The starting design is a 74-residue helical minibinder directed at the UPF0262 protein RHOS4_22360.

Target sequence: MNRICHIEIDQTSPIPPTAEIEQERQVAIFDLLEENSFALPAREGRAPAEGPFRLTLAIREGRLVFDIRSEEEETVGEFHLSLGPFRQVVKDYFQICESYFEAVKRLPPSQIEAIDMARRGIHNEGARVLKERLEGKAEVDIDTARRLFTLICVLHWG

Starting binder sequence: QPEITPEVYAYIERRARRLVDRFLARLRREGRELSEASDEEIREFVLRHLDPNISSPRLKDLLVRIVRELLAEQ

Predicted starting complex, target first:
Amino acid sequence: MNRICHIEIDQTSPIPPTAEIEQERQVAIFDLLEENSFALPAREGRAPAEGPFRLTLAIREGRLVFDIRSEEEETVGEFHLSLGPFRQVVKDYFQICESYFEAVKRLPPSQIEAIDMARRGIHNEGARVLKERLEGKAEVDIDTARRLFTLICVLHWG
Amino acid sequence: QPEITPEVYAYIERRARRLVDRFLARLRREGRELSEASDEEIREFVLRHLDPNISSPRLKDLLVRIVRELLAEQ
Repeated sequence: MNRICHIEIDQTSPIPPTAEIEQERQVAIFDLLEENSFALPAREGRAPAEGPFRLTLAIREGRLVFDIRSEEEETVGEFHLSLGPFRQVVKDYFQICESYFEAVKRLPPSQIEAIDMARRGIHNEGARVLKERLEGKAEVDIDTARRLFTLICVLHWG
Repeated sequence: QPEITPEVYAYIERRARRLVDRFLARLRREGRELSEASDEEIREFVLRHLDPNISSPRLKDLLVRIVRELLAEQ
């Protein structure tokens, strides 16, 4: 029950990503909604709010906003993360995505494997960074963090 | 349960085509014919070379299925 059942990416200024990045976004949403773990902490002597949750991700005033609502769309909570801790890994994500999508058909299989390993490393590092930043705000497993990281990357960074 | 939309399907199909090319190239390096590769060998290859953005069981199963279908057309 403590899971995300719906996710929106709130973009105030549409800057279209490449087709490849848009596809990564669509698959990340699919993977997230198929299976995830998202729980809120108990606060001030109250039992934690129970899921499932509707999550909206946005960047507002230079901060990453998690707007959390019930299935009935009633406000459950809201918290903000600074963008600074993500800066390098998001930059790395876009750099490796560009290299992969442009070069994959021309490279020998061994070099494609190396790029795949690097891509996995960047996704894992992004998940680790996000999970650290969520400490005390939301409890997620590593797979949920990885999928959310991909969605954070496509929030107006490109 | 989310639906596998045409957009998600197309993403998986493109990855499958790349995996087919890589698998066939591996067989050539090993001097092997496609008829010598079992379904389990193909599945293991696909799962060891997963795109990092493919993690759900339904997408993994779809990917393996499409790779097998494309190889069967060879």

All structures and binding effects described here are computed, and none is measured.

The binder lies across a mostly helical surface. Its Pro2, Ile4, Arg58 and Leu59 gather around target Phe30, while its first helix runs past target Gln23 and Val27 toward Val104, Glu113 and Asp116. The binder loop from Leu50 to Ala56's position, initially occupied by serine, is the other main contact, meeting target Arg119, Arg120, His123, Arg147, Asp31 and Glu34. Each variant is made from, and compared with, the incumbent, the best design so far.

## Variant 1

Tyr11Ile comes out behind in the prediction. The tyrosine, on the binder's first helix, rests against target Gln23, Glu24 and Val27, whereas the isoleucine variant cannot be placed reliably. A shorter, branched side chain probably cannot cover this patch as a ring does.

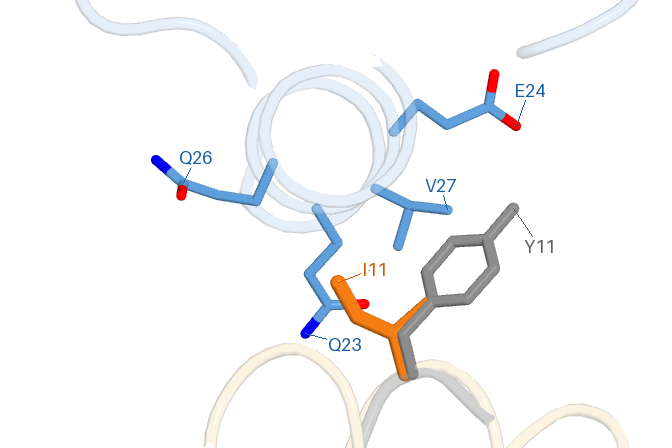
Tyr11Ile is overlaid on the earlier pose near target Gln23, Glu24 and Val27, with the old side chain gray, the new one orange and target residues blue. Throughout, dashed lines are the polar contacts of just the one model drawn; the text follows the consensus of the predictions, so the two can differ.

## Variant 2

With Glu3His/Arg15Lys/Ser56Asn, predicted binding is greatly reduced. In the incumbent, binder Glu3 grazes target Phe30, binder Arg15 lies near the like-charged target Arg119, and binder Ser56 hydrogen-bonds to target Asp31 and Glu34. The variant has no dependable placement. Asparagine may crowd the loop, but its effect is not isolated.

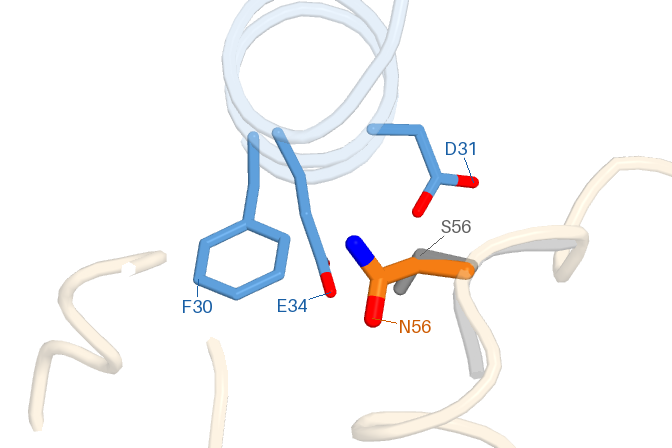
Ser56Asn is overlaid on the earlier pose beside target Phe30, Asp31 and Glu34.

## Variant 3

Asp51Ala is predicted to be very harmful. It removes the loop carboxylate that forms a salt bridge with target Arg119, and the binder's position becomes uncertain. That pairing apparently outweighs any repulsion between the aspartate and nearby target Glu24.

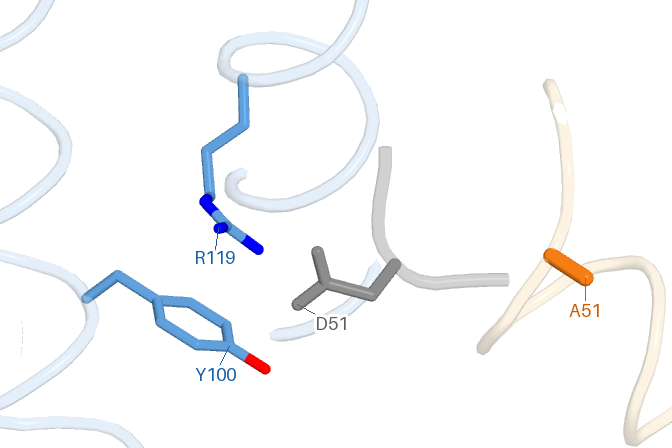
Asp51Ala is shown on the earlier pose with target Tyr100 and Arg119.

## Variant 4

Tyr11Phe/Ser56Ala comes out ahead in the prediction and becomes the incumbent. Binder Phe11 keeps a ring against target Gln23 and Val27. Binder Ala56 gives up the serine's side-chain hydrogen bonds, but retains the backbone bond to target Asp31 and adds contact with Phe30. Binder Arg58 also gains a salt bridge to target Glu34. Neither hydroxyl seems necessary, although either mutation could account for the gain.

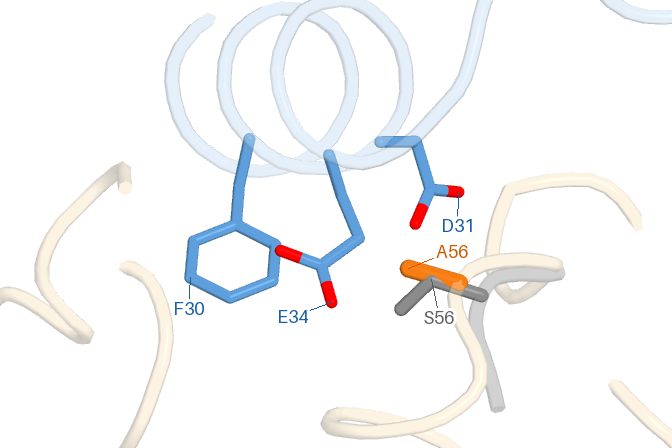
Ser56Ala is shown with target Phe30, Asp31 and Glu34.

## Variant 5

With Asp51Glu/Ala56Val/Arg58Glu, the modelled interface deteriorates sharply, and no credible complex emerges. The longer Glu51 may misalign the bridge to target Arg119, valine may crowd target Asp31, and Glu58 turns attraction to target Glu34 into likely repulsion. These causes cannot be separated.

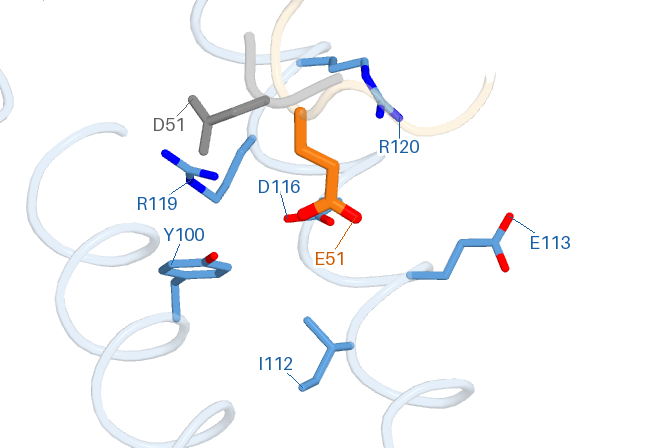
Asp51Glu is overlaid on the earlier pose near target Tyr100, Asp116, Arg119 and Arg120.

## Variant 6

Glu3Asp/Ile4Leu/Phe11Leu falls far behind in the prediction. Binder Glu3 and Ile4 originally border target Phe30, and binder Phe11 covers target Gln23 and Val27; the new contacts are too uncertain to read. Loss of the ring would fit the Tyr11Ile result, though the other mutations may contribute.

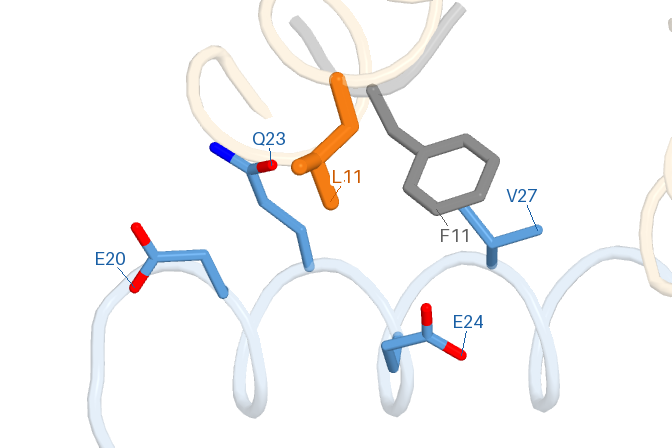
Phe11Leu is shown on the earlier pose with target Gln23, Glu24 and Val27.

## Variant 7

Asp51Trp reduces predicted binding. Tryptophan only brushes target Tyr100 and Arg119 and cannot form the salt bridge. Binder Arg48 gains a backbone hydrogen bond to target Arg120, but binder Arg18 and Arg22 lose contacts with target Tyr100 and Pro109, respectively. Bulk appears to be a poor substitute for charge here.

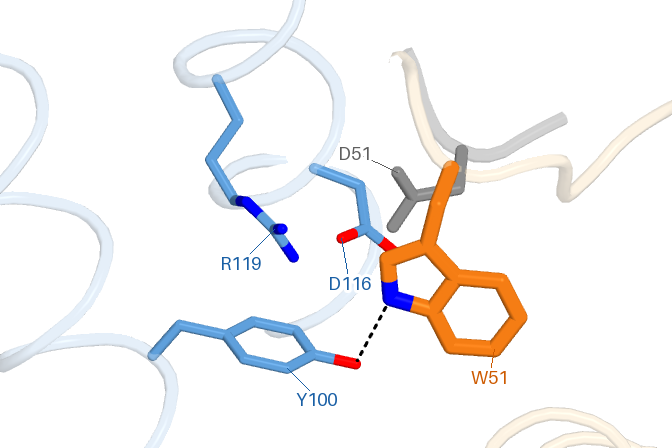
Asp51Trp is shown with target Tyr100, Asp116 and Arg119.

## Variant 8

With Leu50Gln, the modelled interaction gets weaker. The backbone hydrogen bond from this position to target Arg120 disappears, and target His123 exchanges its contact with binder Pro52 for one with Asn53. A side-chain change that disrupts a backbone bond suggests that leucine helps set the loop's shape.

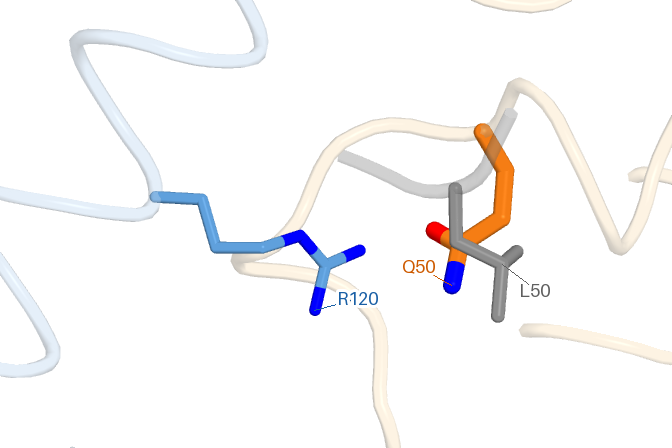
Leu50Gln is shown beside target Arg120.

## Variant 9

Pro2Ile/Glu7Ala is predicted to be harmless, but brings no clear gain and is not kept. Binder Ile2 preserves contact with target Phe30 and Leu33 while losing Glu34. Binder Ala7 still meets target Gln26, which gains a hydrogen bond from binder Thr5. Both positions seem tolerant, unless opposing effects cancel.

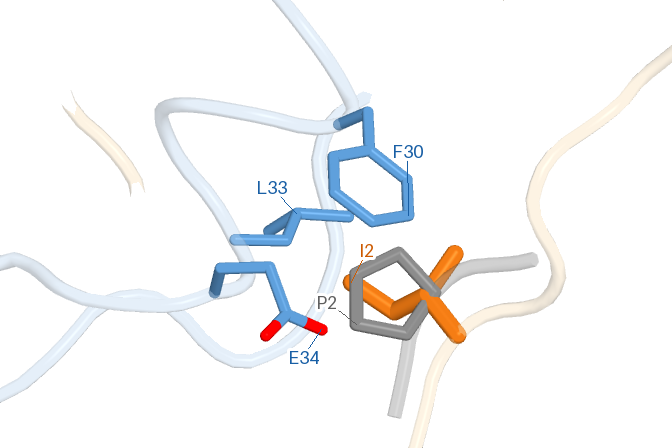
Pro2Ile is shown with target Phe30, Leu33 and Glu34.

## Variant 10

Asp21Glu leaves predicted binding essentially unchanged, and the incumbent stays. Both acids, on the binder's first helix, only skim target Pro109. Extra length presumably offers little when the charged tip finds no partner.

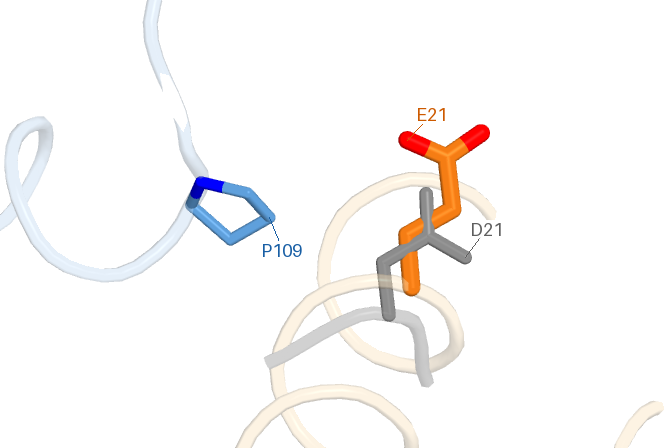
Asp21Glu is shown beside target Pro109.

## Variant 11

Ile54Trp makes the modelled interaction much weaker. The isoleucine makes only marginal contact with target Asp31 and Arg147, so lost contacts do not explain why the variant has no reliable placement. The large indole may distort the binder loop.

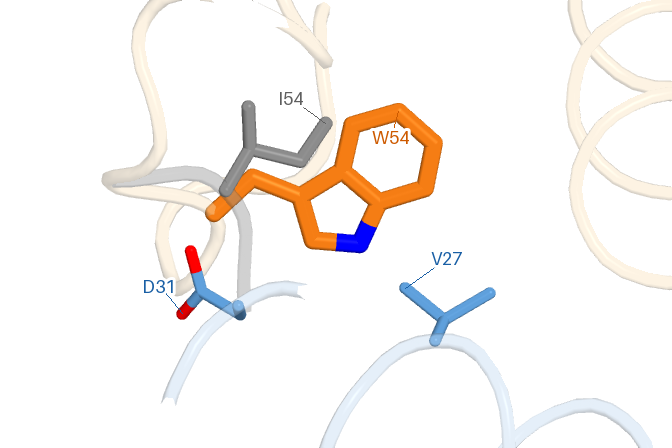
Ile54Trp is shown with target Val27 and Asp31.

## Variant 12

Ile54Val/Ser55Asp/Leu59Phe is predicted to be strongly harmful, leaving the binding mode unresolved. In the incumbent, binder Ser55 hydrogen-bonds to target Asp31 and Arg147, binder Ile54 grazes the same pair, and binder Leu59 leans on target Phe30. Placing an aspartate beside Asp31 is a plausible source of repulsion, but the other mutations could also disturb the fit.

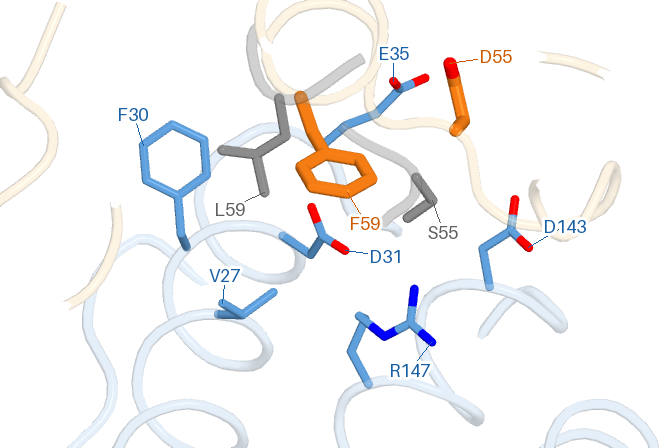
Leu59Phe and Ser55Asp are overlaid on the earlier pose near target Phe30, Asp31, Asp143 and Arg147.

## Variant 13

Pro2Arg/Glu7Ala/Arg15Ala improves predicted binding, and all three mutations are carried forward. Binder Arg2 lies along target Phe30 and Leu33 and adds a salt bridge to Glu34, while binder Ala7 maintains contact with target Gln26. Removing binder Arg15 sacrifices a salt bridge to target Glu24 and a hydrogen bond to Tyr100, but takes a positive charge away from target Arg119.

Elsewhere, binder Ala25 reaches target Pro109, and binder Ala56 and Arg58 ease away from target Phe30. The new bridge and reduced repulsion could both help, but neither is tested alone.

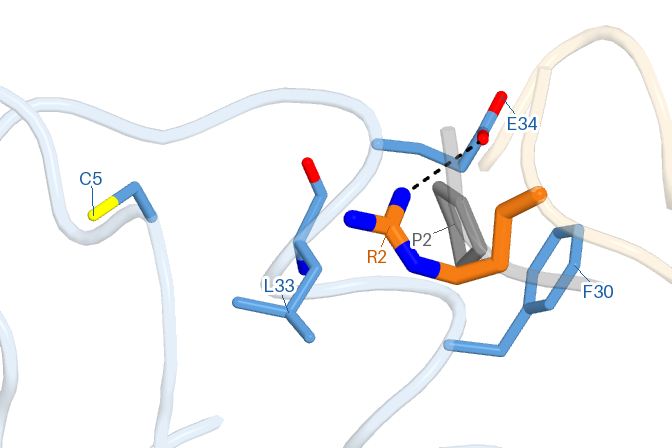
Pro2Arg is shown with target Phe30, Leu33 and Glu34.

## Variant 14

With Asn53Gly, the modelled interface improves greatly, giving a new incumbent. The loop asparagine has only glancing contacts, including target Glu24, Arg119 and His123, and glycine likewise just skims target Val27, Asp31 and Arg147. The gains appear on the first helix, where binder Ala7 and Ala10 meet target Gln23 and binder Arg14 meets target Tyr100, although binder Arg22 leaves target Pro109. Glycine's small size and backbone freedom may let the whole binder settle more closely.

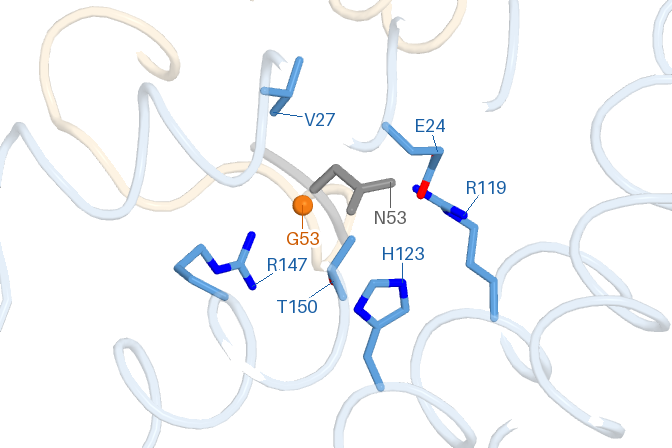
Asn53Gly is shown among target Glu24, Val27, Arg119, His123 and Arg147.

## Variant 15

Ile4Leu/Ala25Ile/Ser55Asp comes out far behind in the prediction. The binder shifts, taking its residue 4 from target Phe30 to the fringe of Gln111 and Ala114. Binder Ile25 and Asp55 have no consistent partners in place of target Pro109 and Asp31, and binder Arg2 loses its salt bridge. Ile4Leu and Ser55Asp each recur from earlier unfavorable combinations, which casts suspicion on both without isolating either.

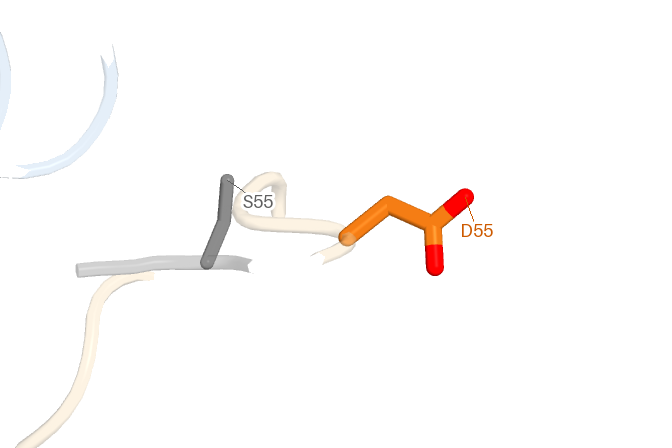
Ser55Asp is shown with the old binder overlaid on the new pose and no target residue near enough to draw.

## Variant 16

His49Met/Leu50Gly/Arg58Gln sharply reduces predicted binding. Binder Met49, like the histidine, is peripheral, and Gly50 keeps the backbone bond to target Arg120. Neutral Gln58 loses the salt bridge to target Glu34, and binder Arg14 slips off target Tyr100. The missing charge pair and a looser loop are both possible causes.

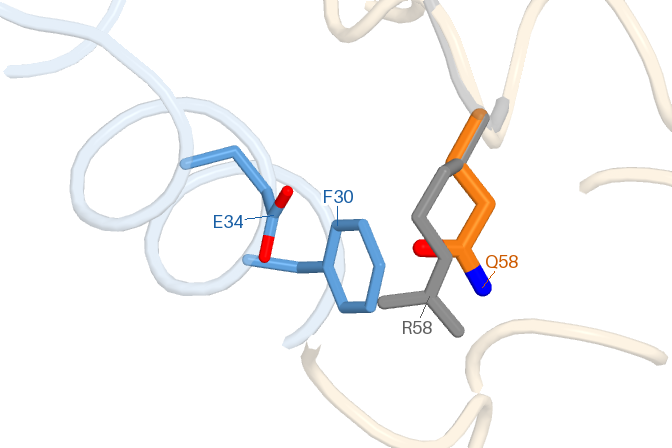
Arg58Gln is shown with target Phe30 and Glu34.

## Variant 17

With Leu50Phe, the modelled interaction gets far weaker. The backbone bond to target Arg120 survives, yet binder Ala7 and Ala10 lose target Gln23, and binder Arg14 loses target Tyr100. These are the contacts that arrived with Asn53Gly, suggesting that the shape of residue 50 influences how the first helix is seated.

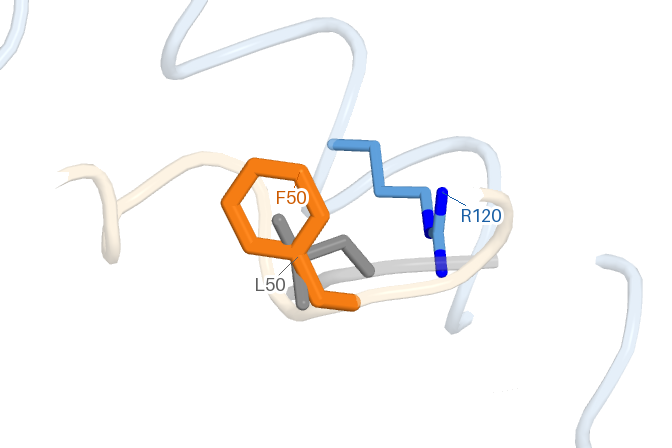
Leu50Phe is shown beside target Arg120.

## Variant 18

Ala10Ser/Ile54Asn is predicted to be very harmful. Binder Ser10 retains only faint contact with target Gln23, while binder Asn54 remains marginal to target Asp31 and Arg147. Binder Arg58 moves against target Glu34, but binder Arg2 loses its bridge there, and contacts with target Gln26 and Tyr100 are lost. Either polar replacement might unsettle the binder's seating.

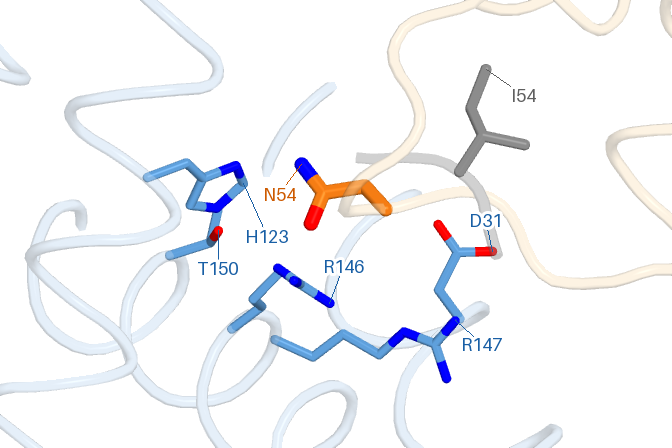
Ile54Asn is shown with target Asp31, His123 and Arg147.

## Variant 19

Asp21Ile is predicted to be helpful and is kept. Where the aspartate hardly reaches target Pro109 and Ile112, isoleucine nestles against both and against Val104. Because glutamate made no clear difference here, the gain probably comes from matching a hydrophobic patch with a hydrophobic side chain.

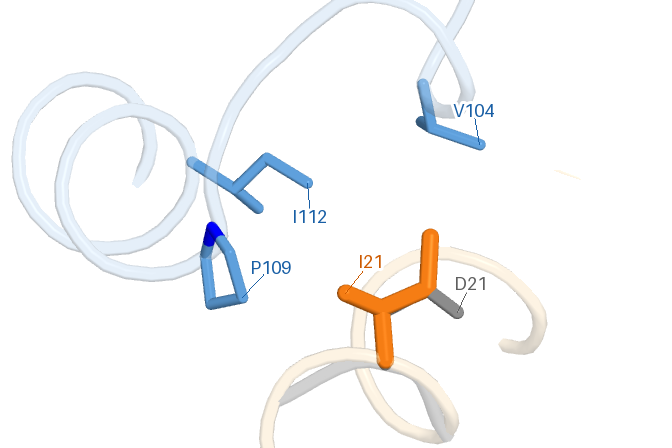
Asp21Ile is shown with target Val104, Pro109 and Ile112.

## The resulting design

The best design carries Pro2Arg/Glu7Ala/Tyr11Phe/Arg15Ala/Asp21Ile/Asn53Gly/Ser56Ala. It comes out far ahead of the start in the prediction, with a confidently modelled interface.

Final binder sequence: QREITPAVYAFIERAARRLVIRFLARLRREGRELSEASDEEIREFVLRHLDPGISAPRLKDLLVRIVRELLAEQ

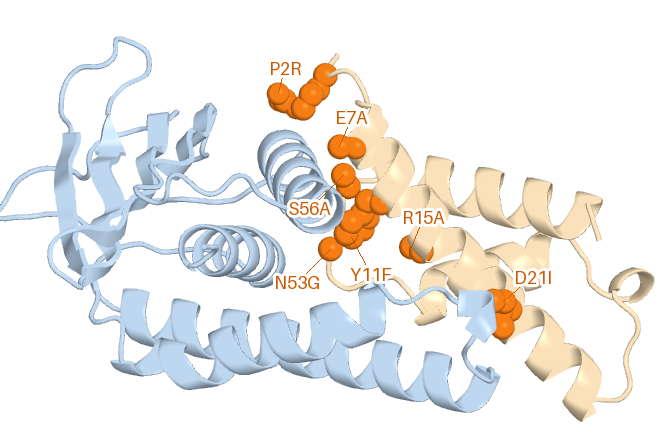
The final complex is shown with the target pale blue, the binder pale orange and side chains that differ from the start as orange spheres.

## What the predictions favor

The predictions favor nonpolar cover over three target patches. Binder Ile4 and Leu59 flank target Phe30, an aromatic ring at binder position 11 covers target Gln23 and Val27, and binder Ile21 meets target Val104, Pro109 and Ile112. Complementary charges surround these patches: binder Arg2 and Arg58 pair with target Glu34, while binder Arg14, Arg18, Arg22 and Arg29 engage target Glu24, Asp116 and Glu113, although these four arginines are never varied.

The binder loop appears especially demanding. The preferred arrangement has leucine at 50, aspartate at 51 for target Arg119, glycine at 53 and isoleucine at 54, with the unvaried Pro52 against target Arg119, Arg120 and His123. Small residues follow, Ser55 and Ala56, whose backbones hydrogen-bond to target Asp31.

Single mutations argue against losing the ring at binder position 11 or the charge at 51, placing glutamine or phenylalanine at 50, and placing tryptophan at 54. With less certainty, combined mutations argue against an acid at 55, larger residues at 56 and loss of the positive charge at 58. Above all, the predictions favor care with loop side chains that scarcely contact the target, since they appear to govern how the rest of the binder sits.